# Designing a minibinder for an anti-sigma factor antagonist

The target is an anti-sigma factor antagonist from Burkholderiales.

Target sequence: MADPIRVPERVVFANATQVLDTLSGAAGTGAARFDLAACSAFDSSLIAVLLELKRRAGTAGCAVSGASPNVVKLARLYGVDQVLFGSRSDA

Starting binder: SEEEEESEEVKIMMKEAEEMLKLVEKGEVENEKLLLAIVEIFLKNGKKVPKKVKELFQKIKEKLS

Predicted complex (target, then binder):
Amino acid sequence: MADPIRVPERVVFANATQVLDTLSGAAGTGAARFDLAACSAFDSSLIAVLLELKRRAGTAGCAVSGASPNVVKLARLYGVDQVLFGSRSDA
Amino acid sequence: SEEEEESEEVKIMMKEAEEMLKLVEKGEVENEKLLLAIVEIFLKNGKKVPKKVKELFQKIKEKLS
């Protein structure tokens, strides 16, 4: 299993382009795993960054772990919590 | 308060959408592809959000086109 790539503590519109480029470059050509445990200051750009990382990974695959409840809640407002996290059930 | 449950998150999203629209109108958007991705994801899956938020994102998409 590849080492997780840590998403920065702050992902907001002002830095989202740099964050996306950094994380995409770190992922390289293989399957990637992104860890959100440190990410505590975010806005809607985080959702877009994660989705774009998933699009760039294509068939190689992209896993996201460590999402805070607030990140999951935001993804749910966008209707993409299942796409990003796959298993957030309210049951 | 049936429409207003979870309204704190909706208020945040409205504020973010308004700021995005301001940036687009000023021509100050540095990453139009990322912003467009946010907008398209919202519009595709917008069942979970109020219509007024959806309308703002539709306006942003039109300005980016």
């Amino acid at each position: 299993m590849a080492d997780p790539i840590r998403v920065p503590e702050r992902v907001v519109f002002a830095n989202a382009t740099q964050v996306l480029d950094t994380l995409s470059g770190a992922a390289g050509t293989g399957a990637a795993r992104f860890d959100l445990a440190a990410c505590s200051a975010f806005d809607s750009s985080l959702i877009a960054v994660l989705l774009e990382l998933k699009r760039r990974a294509g068939t190689a695959g992209c896993a996201v772990s460590g999402a805070s409840p607030n990140v999951v809640k935001l993804a749910r407002l966008y209707g993409v919590d299942q796409v990003l996290f796959g298993s957030r059930s309210d049951a | 308060s049936e429409e207003e449950e979870e309204s704190e998150e909706v208020k945040i999203m409205m504020k973010e959408a308004e700021e995005m629209l301001k940036l687009v109108e000023k021509g100050e958007v540095e990453n139009e592809k990322l912003l467009l991705a946010i907008v398209e994801i919202f519009l595709k899956n917008g069942k979970k959000v109020p219509k007024k938020v959806k309308e703002l994102f539709q306006k942003i998409k039109e300005k980016l086109s």

However plausible they look, all the structures and binding effects here are computed, not measured.

## The binder's second helix

Q: Round 1 mutates isoleucine 41 to alanine, where the isoleucine rests against the target's Leu51 and Tyr78. Does the variant hold on more tightly?

A: Seemingly yes; its predicted grip improves, and it becomes the parent sequence, the base for further mutations. Ala41 only grazes target Leu51, Tyr78 and Val80, while binder Lys47 gains contact with target Arg76 and Leu77. A smaller side chain may let the neighbouring loop settle closer.

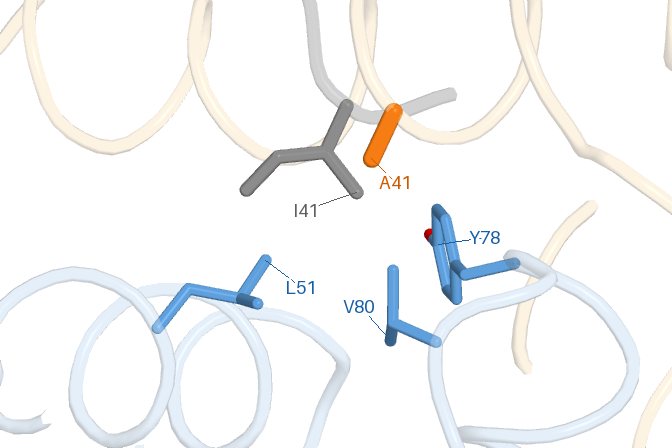
Isoleucine 41 (gray) to alanine (orange), with target Leu51, Tyr78 and Val80 in blue. Throughout, dashed lines are the polar contacts of just the one model drawn; the text goes by what most predictions agree on, which may be fewer bonds.

Q: Round 2 mutates leucine 35 to lysine, where the leucine lies against the target's Phe13. Would we regret ordering it?

A: Probably; predicted binding gets far worse, and the parent sequence stays. No reliable bound arrangement emerges. A charged side chain is presumably a poor replacement for leucine against a nonpolar ring.

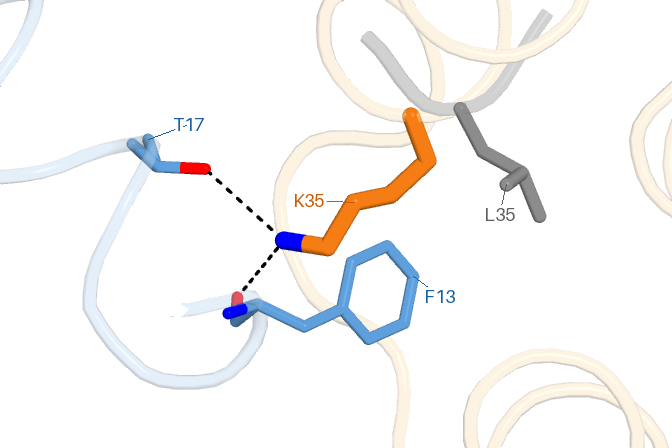
Leucine 35 to lysine, with target Phe13 and Thr17.

Q: Round 3 mutates phenylalanine 42 to isoleucine, replacing a ring that meets the target's Tyr78. Could this weaken the interaction?

A: Yes, it is predicted to weaken it greatly, so phenylalanine stays. The binder cannot be placed with confidence. In this parent sequence, at least, the contact between the two rings may help to seat the helix.

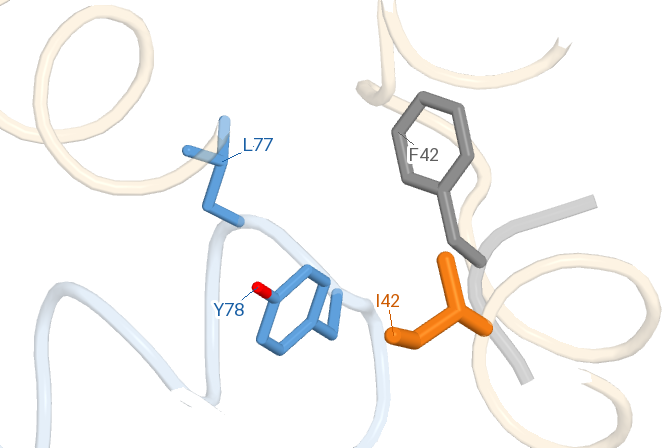
Phenylalanine 42 to isoleucine, with target Leu77 and Tyr78.

## Along the target from Lys73 to Gly79

Q: Round 4 mutates glutamate 9 to lysine in the first helix, where the glutamate touches the target's Lys73 and Leu77. Is binding enhanced?

A: No, predicted binding is sharply diminished, and the mutation is dropped. The variant finds no convincing position on the target. Repulsion between the new lysine and target Lys73 is a likely cause.

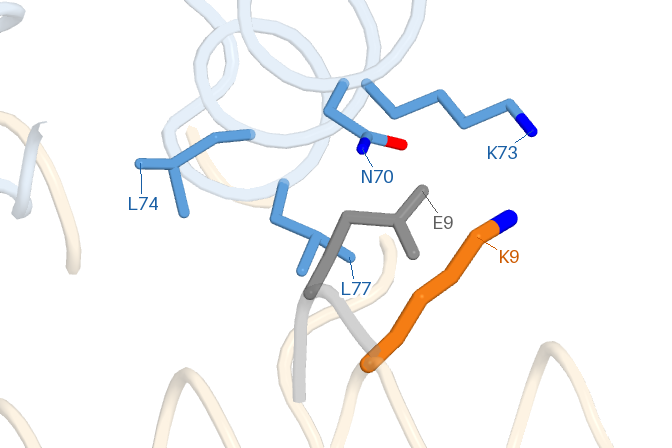
Glutamate 9 to lysine, overlaid on the earlier design's pose, with target Asn70, Lys73, Leu74 and Leu77.

Q: Round 5 mutates asparagine 45 to histidine, late in the second helix, where the asparagine sits against the target's Gly79. Does the grip tighten?

A: Seemingly not; the modelled grip stays similar, and asparagine is kept. Histidine meets the same glycine, which has no side chain and probably offers a ring little extra surface.

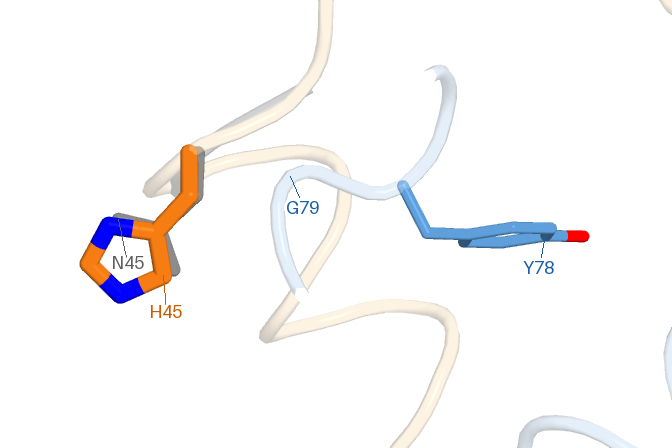
Asparagine 45 to histidine, with target Tyr78 and Gly79.

Q: Round 6 mutates glutamate 9 to proline, again at the contact with target Lys73 and Leu77. Is this an order we would regret?

A: Not really; predicted binding is about unchanged, and the parent sequence stands. Proline keeps contact with target Lys73 and trades Leu77 for Leu74. A negative charge thus seems dispensable here, and proline is often tolerated near the start of a helix.

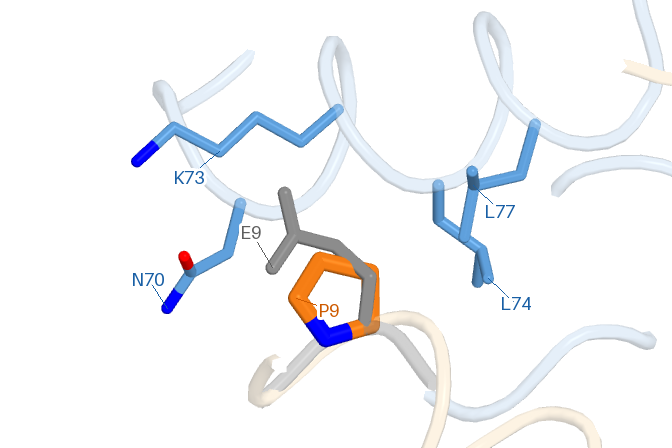
Glutamate 9 to proline, with target Asn70, Lys73, Leu74 and Leu77.

## The nonpolar surface around target Tyr78

Q: Round 7 mutates isoleucine 38 to leucine, midway along the second helix, where the isoleucine touches target Phe13, Ile47, Ala48 and Tyr78. Could this weaken the interaction?

A: Unlikely; it is predicted to strengthen it, and Leu38 joins Ala41 in the parent sequence. Leucine exchanges target Phe13 for Ser44 and keeps the other partners, while binder Leu34 loses target Ala16. Leucine is the same size but branches farther from the backbone, which may suit both this surface and the helix.

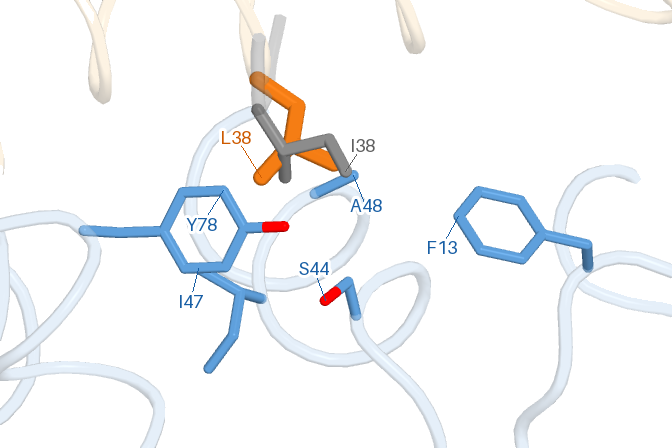
Isoleucine 38 to leucine, with target Phe13, Ser44, Ile47, Ala48 and Tyr78.

Q: Round 8 mutates leucine 38 to phenylalanine, where the leucine nestles among target Ser44, Ile47, Ala48 and Tyr78. Does this enhance binding?

A: No, computed binding falls steeply, and leucine remains. There is no dependable picture of the complex, but the rigid ring is probably too bulky for this space.

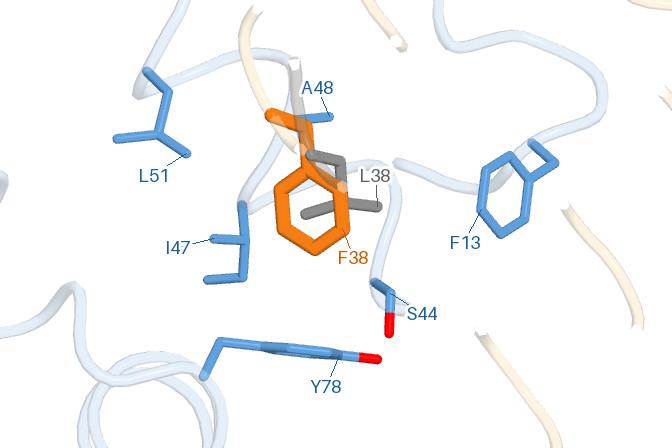
Leucine 38 to phenylalanine, with target Phe13, Ser44, Ile47, Ala48, Leu51 and Tyr78.

Q: Round 9 mutates methionine 13 to phenylalanine, where the methionine reaches from the first helix to target Leu77 and Tyr78. Does the variant hold on more firmly?

A: Seemingly not; its predicted grip loosens greatly, so methionine stays. The ring keeps target Tyr78 but loses Leu77, and the binder shifts. Binder Lys47 loses target Arg76 and Leu77, including a backbone hydrogen bond to the latter. Binder Phe42 and Asn45 pick up Leu77, and binder Leu34 regains target Ala16, apparently without compensating. Flexible methionine may fit where a ring cannot.

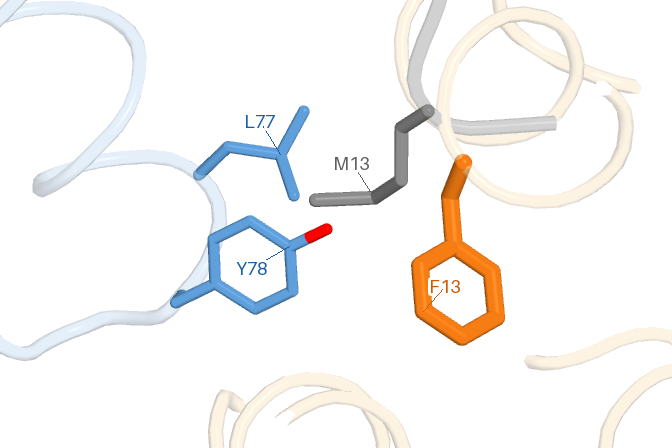
Methionine 13 to phenylalanine, with target Leu77 and Tyr78.

Q: Round 10 mutates phenylalanine 42 to aspartate, at the ring contact with target Tyr78. Would we be sorry to have ordered it?

A: Probably; modelled binding gets much worse, and the mutation is set aside. Aspartate still touches the tyrosine, but binder Lys47 again loses target Arg76 and Leu77, hydrogen bond included. Binder Leu34 and Leu38 gain target Ala16 and Phe13, respectively. Shielding a charge from water at this site is likely costly.

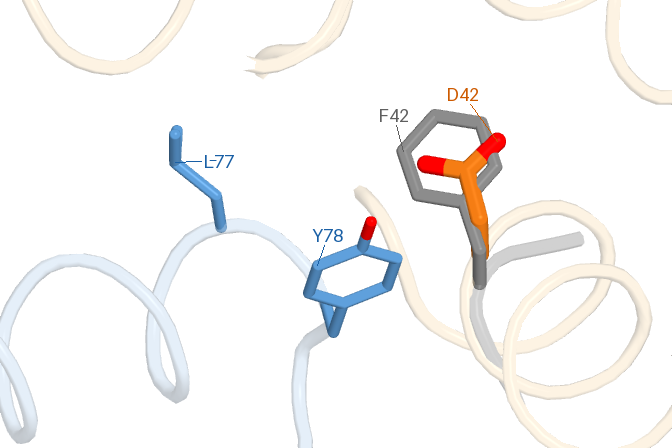
Phenylalanine 42 to aspartate, with target Leu77 and Tyr78.

Q: Round 11 mutates phenylalanine 57 to methionine in the third helix, where the ring also leans on target Tyr78. Might the interaction weaken?

A: Yes, it is expected to weaken, so Phe57 stays. Methionine makes no consistent contact with the target, suggesting that the ring helps complete the enclosure around the tyrosine.

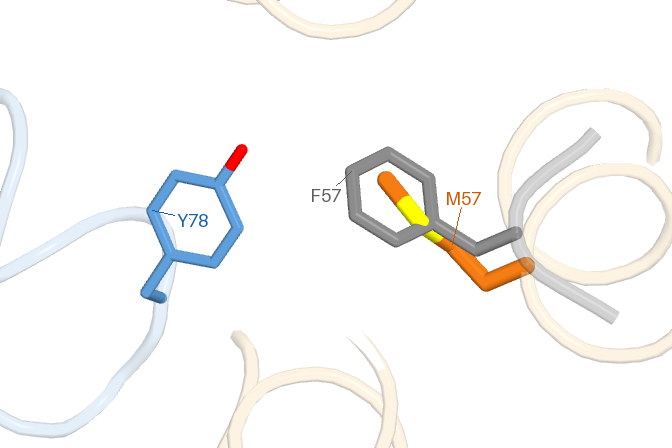
Phenylalanine 57 to methionine, with target Tyr78.

## The binder's first helix

Q: Round 12 mutates glutamate 9 to aspartate, shortening the side chain that meets target Lys73 and Leu77. Is binding enhanced?

A: Yes, predicted binding is enhanced, and Asp9 enters the parent sequence. It rests only on target Leu77, while binder Glu19 comes near the like-charged target Asp43. These contacts do not explain the gain, though aspartate may stabilize the start of the helix.

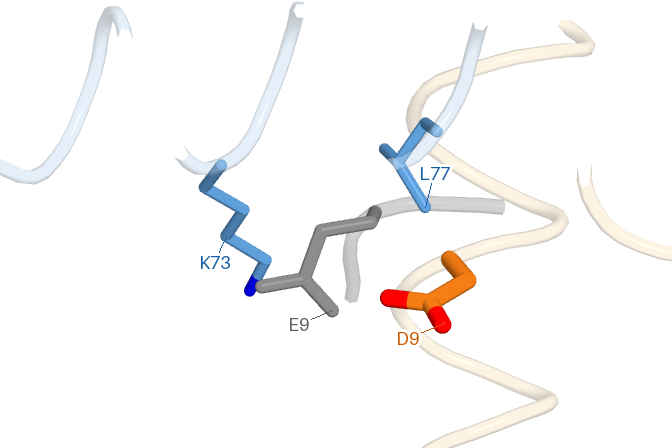
Glutamate 9 to aspartate, with the old binder overlaid on the new pose beside target Lys73 and Leu77.

Q: Round 13 mutates glutamate 16 to arginine, where the glutamate hydrogen-bonds to both the backbone and the side chain of target Ser44. Does the binder hold on more tightly?

A: Seemingly not; its computed grip loosens, and glutamate is retained. Arginine merely brushes target Phe42, Asp43, Ser44, Leu74 and Tyr78. It cannot accept hydrogen bonds as a carboxylate does, which probably accounts for the loss.

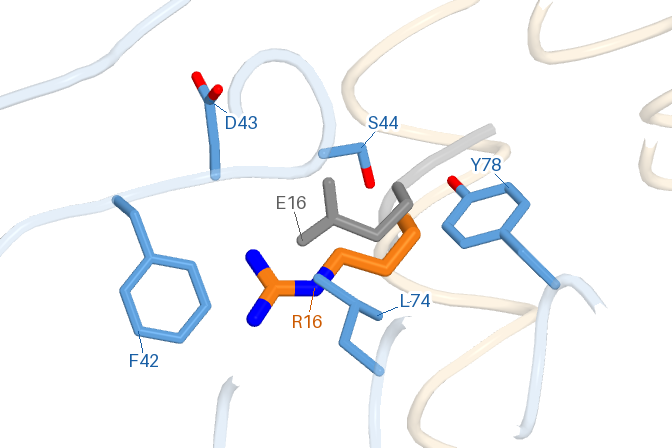
Glutamate 16 to arginine, with target Phe42, Asp43, Ser44, Leu74 and Tyr78.

Q: Round 14 mutates leucine 23 to alanine, where the leucine presses on target Phe13. Would we regret ordering this one?

A: Probably; predicted binding gets worse, so leucine stays. Alanine has no lasting target contact and seems too short to cover the ring. Binder Glu16 now touches target Asp43 and binder Glu19 moves clear of it, apparently without offsetting the loss.

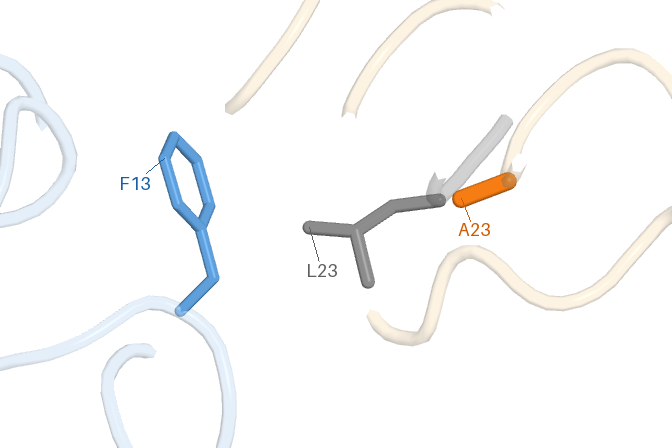
Leucine 23 to alanine, with target Phe13.

## The second helix and the loop before it

Q: Round 15 mutates phenylalanine 42 to isoleucine at the contact with target Tyr78, this time in a parent sequence carrying Leu38 and Asp9. Could it weaken the interaction?

A: Unlikely; predicted binding stays similar, though phenylalanine is kept. Isoleucine still meets the tyrosine. Binder Ile12 loses target Leu77 and binder Leu34 loses target Val49, while binder Glu16 replaces Glu19 beside target Asp43. The contrast with round 3 suggests that the intervening mutations make the ring less necessary, although neither can be singled out.

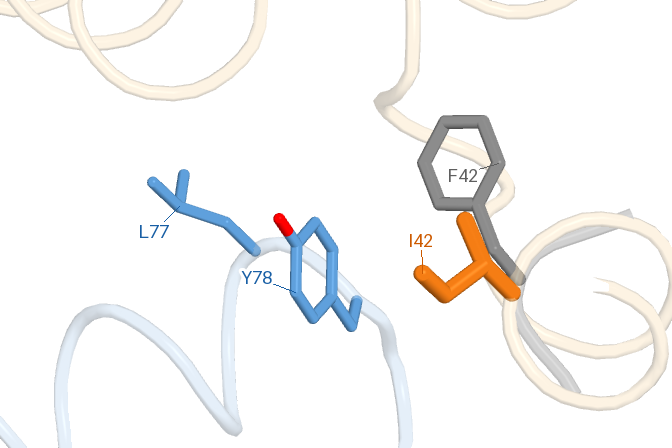
Phenylalanine 42 to isoleucine, with target Leu77 and Tyr78.

Q: Round 16 mutates glutamate 30 to asparagine, in the loop where the glutamate lies against target Thr17. Does this enhance binding?

A: No, modelled binding is greatly diminished, and the parent sequence stands. Asparagine hardly reaches the threonine, but that small change does not explain so large a drop.

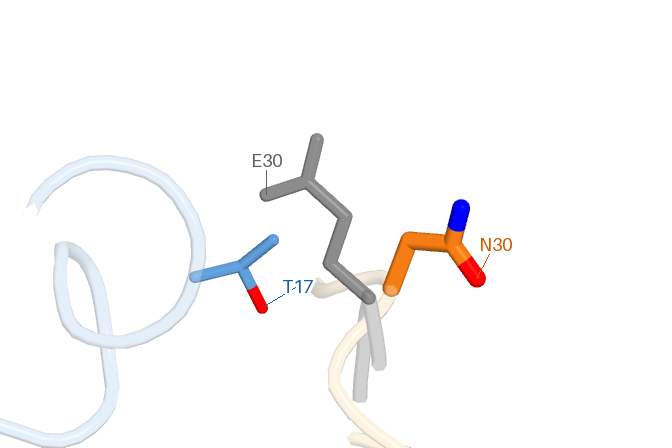
Glutamate 30 to asparagine, with target Thr17.

Q: Round 17 mutates glutamate 30 to arginine, at the same contact with target Thr17. Does the grip tighten?

A: Seemingly not; the predicted grip stays similar, and glutamate remains. Arginine also only skims the threonine. Neither the fading contact nor the loss of negative charge, then, seems enough to explain the asparagine result.

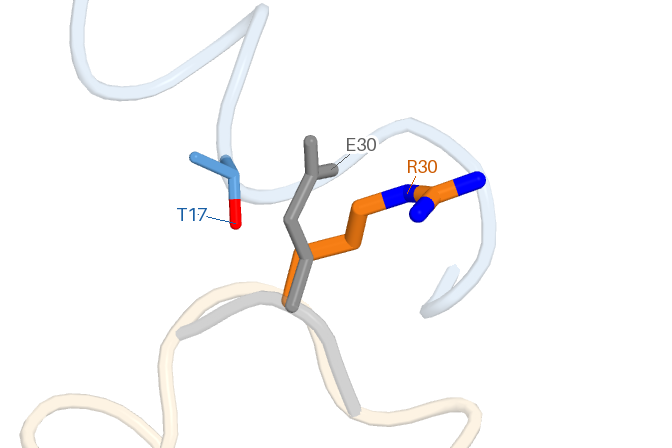
Glutamate 30 to arginine, with target Thr17.

## The whole interface

The best design carries isoleucine 41 to alanine, isoleucine 38 to leucine and glutamate 9 to aspartate. It is predicted to bind far better than the starting binder, with a confidently modelled interface.

Final sequence: SEEEEESEDVKIMMKEAEEMLKLVEKGEVENEKLLLALVEAFLKNGKKVPKKVKELFQKIKEKLS

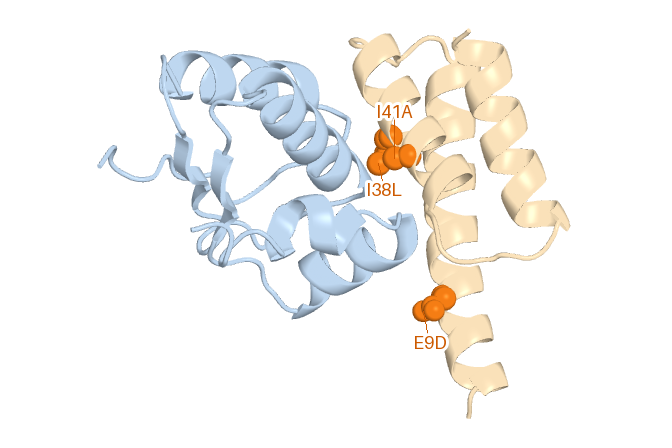
The final complex, with the target in pale blue, the binder in pale orange and the side chains that differ from the start as orange spheres.

The predictions favor a closely fitted nonpolar surface around target Leu77 and Tyr78. On the binder, that means flexible Met13, Leu38, aromatic Phe57, a small residue at 41 and a hydrophobic one at 42, most dependably phenylalanine. Binder Lys47 adds a backbone hydrogen bond to target Leu77. Target Phe13 appears to want hydrophobic cover too, supplied by binder Leu23 and Leu35.

Among the binder's polar residues, the predictions favor Glu16 to accept hydrogen bonds from target Ser44, and aspartate at 9. Binder Glu8 forms a salt bridge with target Lys73, though its contribution is untested.

The binder substitutions they disfavor are phenylalanine at 13 or 38, positive charge at 9, 16 or 35, aspartate at 42, alanine at 23, methionine at 57 and asparagine at 30. As position 42 shows, a mutation's predicted cost can depend on the rest of the sequence.